# Shaping a minibinder against quercetin 2,3-dioxygenase

The target is a bacterial quercetin 2,3-dioxygenase, possibly a single domain of it. Its site is built from strands and loops that mix aromatic and methionine side chains with polar and charged groups.

Target sequence: MFYLRQADKRGRTQTDWLDSRHTFSFGQYYDPRFMAFSDLRVINDDVVAPSGGFGTHPHDNMEIVSVVFAGRLEHKDSLGSGSVITPGEVQAMTAGTGIHHSEFNPSAEESVHFLQIWIMPDMQGLEPSYRQQKFAPEKMKDRWCLIVSPDGAEESLKIYQDAKIFQTRLSAGAVLEYSVGEKRAVWIQVVSGSVDVSGNLLVGGDGLAVYEEERPLVVRGLDEVSNLLLFDLRG

The binder has 70 residues and meets the site with two helices.

Starting design: QEEEKIEIIINLLKQLLKKLYQLYEIYKTGNGSDDGIYQIENLMSEIRILFEEFQRRFKEFIEDEEKKKQ

All structures and outcomes here come from computation, and none has been measured. Each variant is made from the running best and compared with it. Substitutions are always in the binder, and the residues they contact are the target's.

## The two contact helices

What does N11L+L12S+E46P do, given that N11 hydrogen-bonds to target Q124, L12 grazes it, and E46 bonds to H59 and rests against W118? Predicted affinity falls sharply, and the binder can no longer be placed reliably. Proline probably disrupts the second helix, though the other substitutions may contribute.

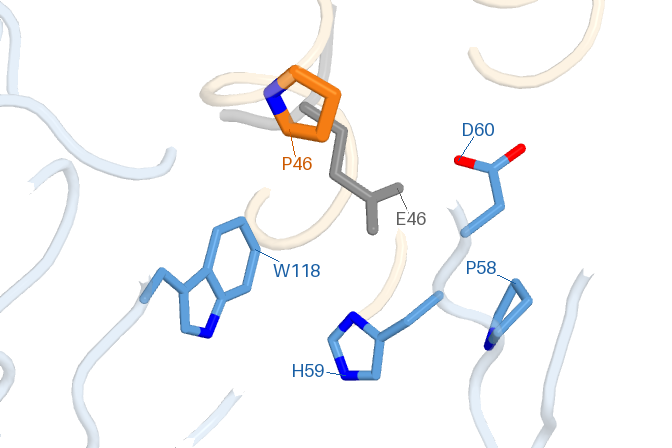
E46P is shown with the old side chain in gray, the new one in orange, and target P58, H59, D60 and W118 in blue. Throughout, dashed lines are the polar contacts of just the one model drawn; the text goes by what most predictions agree on, which may be fewer bonds.

How does Q15A+E41P fare, when Q15 hydrogen-bonds to target N61 and Q124, and E41 lies against G27 and bonds to Q28? The variant is predicted to bind more weakly. Both new residues only brush the target, and binder Y38 shifts from F54 and H57 to W17 and G55. Losing Q15's bonds or distorting the helix could be responsible.

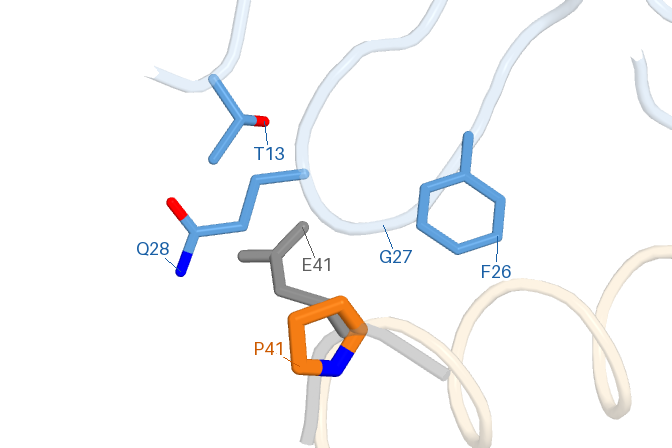
E41P sits beside target F26, G27 and Q28.

What follows from E41L+R48T, which replaces the same glutamate and an arginine that bonds to the target's G27 backbone and lies along Y30 and M35? Predicted affinity falls. L41 still touches G27 and Q28, but T48 hardly reaches M35, and binder E53 loses its salt bridge to target R41. Threonine may be too short here.

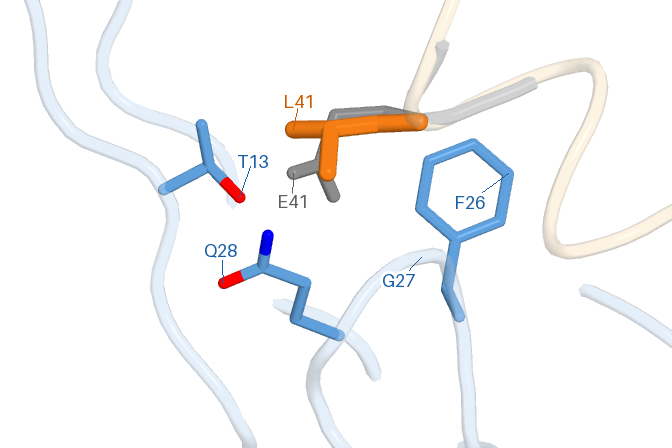
E41L appears with target F26, G27 and Q28.

## The surface around target F26 and W118

N42 bonds to the target's P58 backbone and S45 to its G27 backbone; both touch W118, and S45 also meets F26. What does N42Q+S45G do? This variant is expected to be a much weaker binder, with no dependable placement. Glycine likely removes packing and loosens the helix, but its effect cannot be separated from glutamine's.

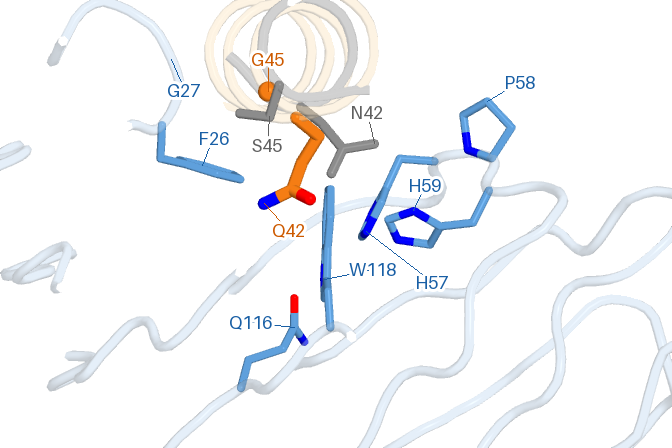
N42Q+S45G is shown among target F26, G27, P58 and W118.

How does M44I+S45T fare, changing that serine and a methionine lying against target G27 and Q28? It is predicted to bind more tightly and becomes the running best. I44 keeps the G27 contact, and T45 keeps all of serine's partners. Threonine's extra methyl may fit the aromatic surface more snugly, though neither substitution is tested alone.

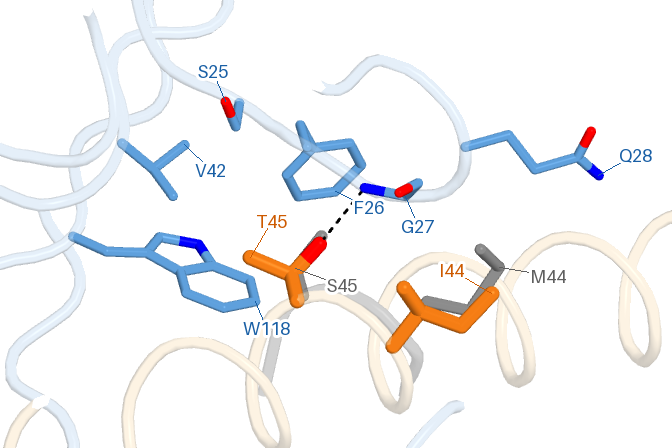
M44I+S45T faces target F26, G27, Q28 and W118.

## The target loops carrying M35 and D60

What happens with N11S+N42I+R48L, where N11 now grazes target Q124, N42 touches W118, and R48 contacts S25, Y30 and M35 while bonding to G27? Predicted affinity falls. S11 has no lasting contact, I42 moves to H57 and H59, and L48 retains Y30 and M35. Leucine's side chain cannot bond to the G27 backbone, which may be part of the cost.

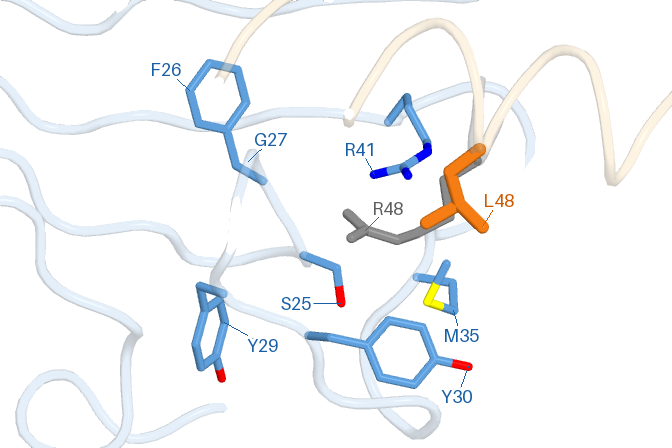
R48L is drawn with target G27, Y30 and M35.

Binder K18 and K19 both form salt bridges with target D60. What does K18E+K19F+R48K do by replacing them along with the arginine at G27, Y30 and M35? The variant is predicted to bind far more weakly, and its position on the target is uncertain. Removing both positive charges and setting an acid near D60 is a plausible cause.

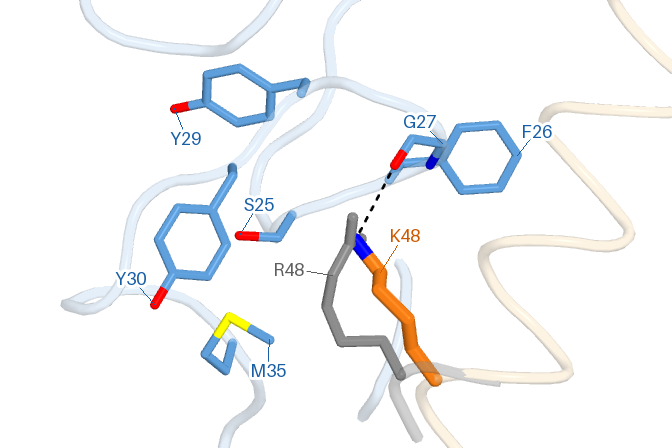
R48K appears beside target G27, Y30 and M35.

What about K18F+R48Y, which changes just one of the lysines paired with D60, plus the same arginine? Predicted affinity drops steeply. Y48 preserves the G27 bond and the Y30 and M35 contacts, but F18 has no stable partner, and the bridge from binder E53 to target R41 disappears. The lost charge pairs may explain the drop.

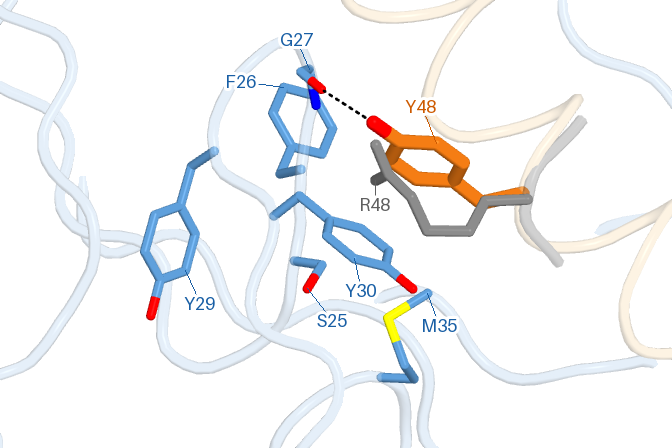
R48Y is shown against target G27, Y30 and M35.

How does R48K+E52K fare, given that both old residues rest on target M35? It is expected to be a weaker binder. K48 bonds to the G27 and Y29 backbones but loses arginine's packing, and K52 only skims M35. This suggests that hydrogen bonds alone do not make up for covering that nonpolar patch.

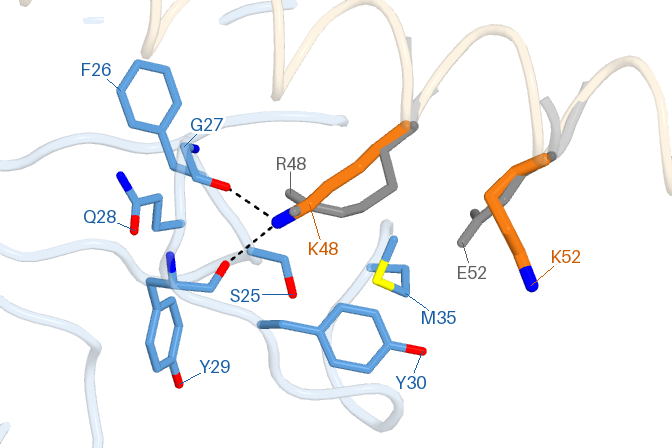
R48K+E52K lies near target G27, Y29, Y30 and M35.

## Along target G27 and H57

What comes of Q15V+K18R+T45M, when Q15 bonds to target N61 and Q124, K18 pairs with D60, and T45 bonds to G27 beside F26 and W118? Predicted affinity falls greatly, and no trustworthy arrangement emerges. Methionine lacks the hydroxyl and may crowd the aromatic rings, while valine cannot supply glutamine's hydrogen bonds.

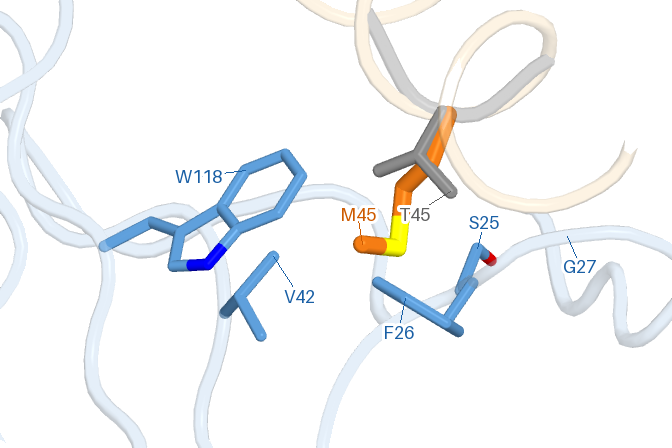
T45M, laid onto the earlier design's pose, is shown with target F26, G27 and W118.

What does E41W+R48G do, with E41 bonding to target Q28 and R48 spanning S25, G27, Y30 and M35? The variant is predicted to bind more weakly. W41 rests on T13 and G27, while G48 makes no lasting contact. Losing arginine's reach is a likely cause.

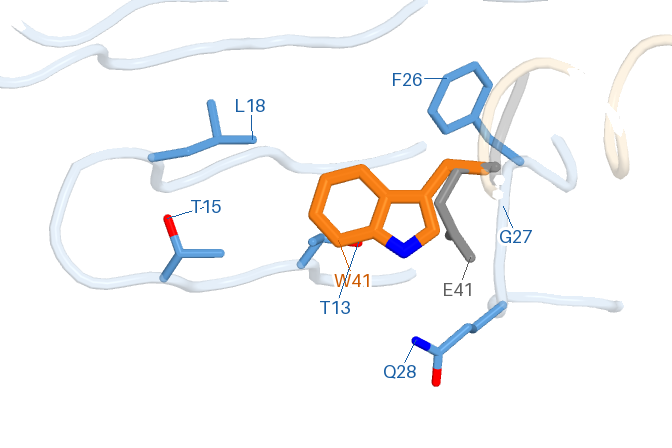
E41W appears with target T13, G27 and Q28.

How does Y38S+E41A fare, replacing a ring against target F54 and H57 and the glutamate bonded to Q28? Predicted affinity is about the same, so the running best stays. S38 only brushes W17 and F54, and A41 touches F26. The old contacts seem dispensable, unless the two effects offset each other.

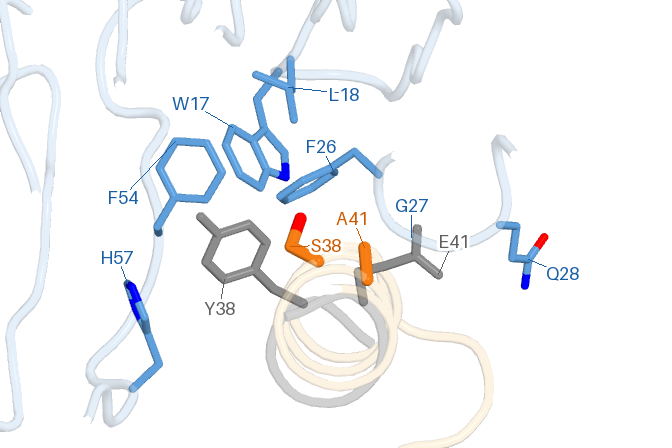
Y38S+E41A is drawn among target W17, F26, Q28, F54 and H57.

What follows from Q22M+N42V+E52Y, where Q22 has no regular partner, N42 touches target W118, and E52 touches M35? Predicted affinity rises, making this the running best. Y52 covers both M35 and A36, M22 and binder V42 make only glancing contacts, and E41 loses its bonds to Q28. Tyrosine may suit the nonpolar patch better than glutamate, but no variant isolates it.

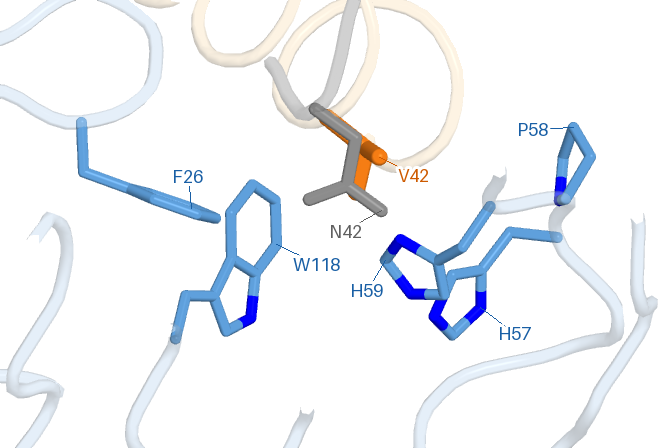
N42V is shown with target F26, H57, P58, H59 and W118.

## The middle and start of the second helix

What does T45W+E46W do, when both old residues touch target W118, with T45 bonding to G27 and E46 to H59? It is expected to be a far weaker binder. W45 bonds to the S25 backbone and reaches target R41, V42 and M62, while W46 meets N61, M62 and M120. The G27 and H59 bonds vanish, as does binder Q15's bond to N61, so the added bulk probably displaces better interactions.

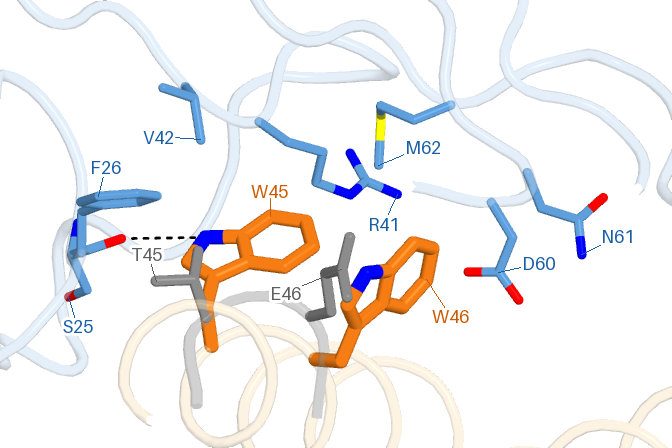
T45W+E46W sits among target S25, F26, R41, V42, N61 and M62.

How does G36S+Q39L+E41D fare, given that G36 has no lasting contact, Q39 bonds to the target's T56 backbone and touches H57 and P58, and E41 touches G27? Predicted affinity hardly changes, and the variant is set aside. S36 stays free, and L39 and D41 keep the packing, suggesting that the lost T56 bond matters little.

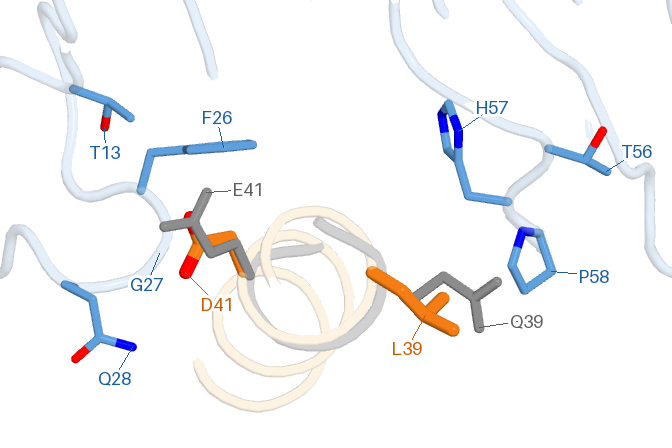
Q39L+E41D is shown with target G27, T56, H57 and P58.

What happens with M22E+E41D, where M22 grazes target P58 and E41 rests on G27? The variant is predicted to bind about as tightly and is not carried forward. E22 makes no regular contact and D41 retains G27, so little of importance seems to change.

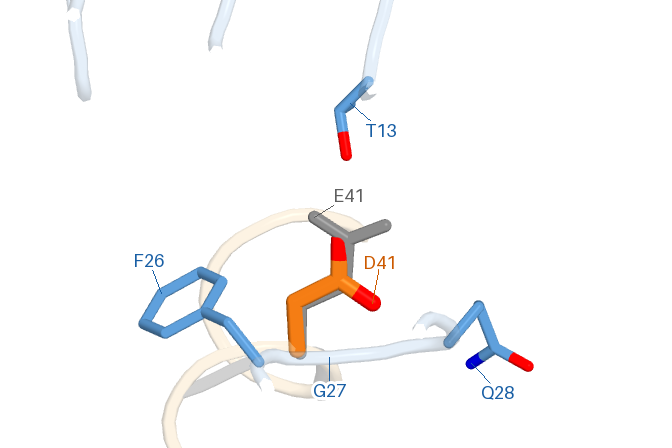
E41D lies beside target F26, G27 and Q28.

What does Y38F+I44A do, with Y38 against target F26, F54 and H57, and I44 just brushing G27? Predicted affinity holds roughly level, and the running best stands. F38 keeps the same partners, while A44 has none. Neither the tyrosine hydroxyl nor isoleucine's bulk appears essential.

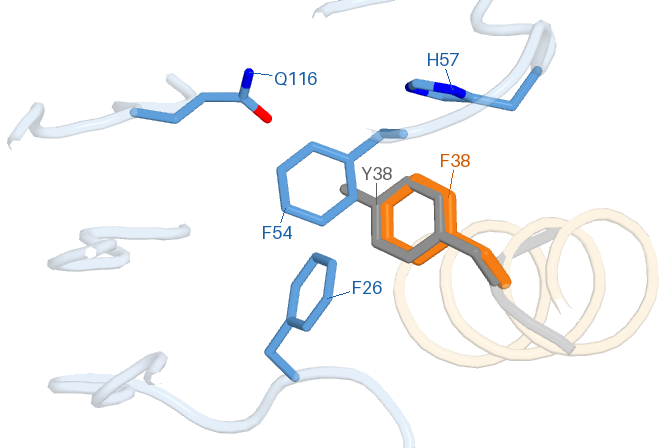
Y38F is drawn with target F26, F54 and H57.

## The whole interface

The best design overall combines M44I+S45T with Q22M+N42V+E52Y. It is predicted to bind more tightly than the start, and its interface is modelled with confidence.

Final design: QEEEKIEIIINLLKQLLKKLYMLYEIYKTGNGSDDGIYQIEVLITEIRILFYEFQRRFKEFIEDEEKKKQ

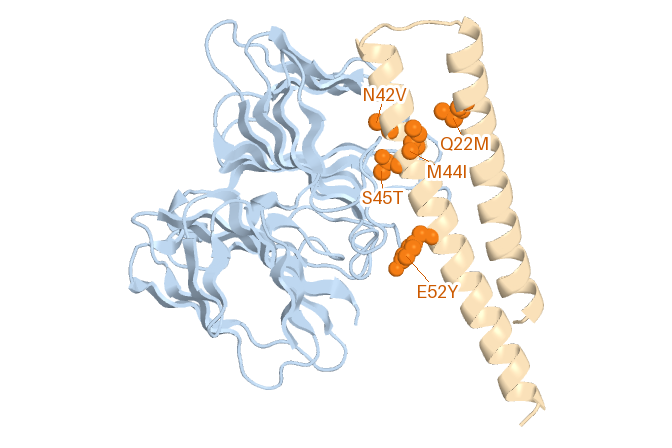
The final complex shows the target in pale blue, the binder in pale orange, and side chains changed from the start as orange spheres.

The predictions favor a small hydroxyl-bearing residue at binder position 45, with threonine fitting against target F26 and W118 and bonding to the G27 backbone. Nearby, the best design keeps E46 for target H59, nonpolar I49 for M62 and W118, and E53 for R41, although positions 49 and 53 are never varied. Around target M35, the favored pair is arginine at 48, which both packs and hydrogen-bonds, and tyrosine at 52. On the first helix, the predictions favor Q15 for target N61 and Q124, and lysines at 18 and 19 for D60.

Binder positions 22, 36, 38, 39, 41 and 44 appear more tolerant. The changes to avoid are proline in the second helix, glycine at 45, bulky residues at 45 and 46, replacement of R48, and loss of the positive charges facing target D60. Because every variant combines substitutions, each of these preferences remains an inference.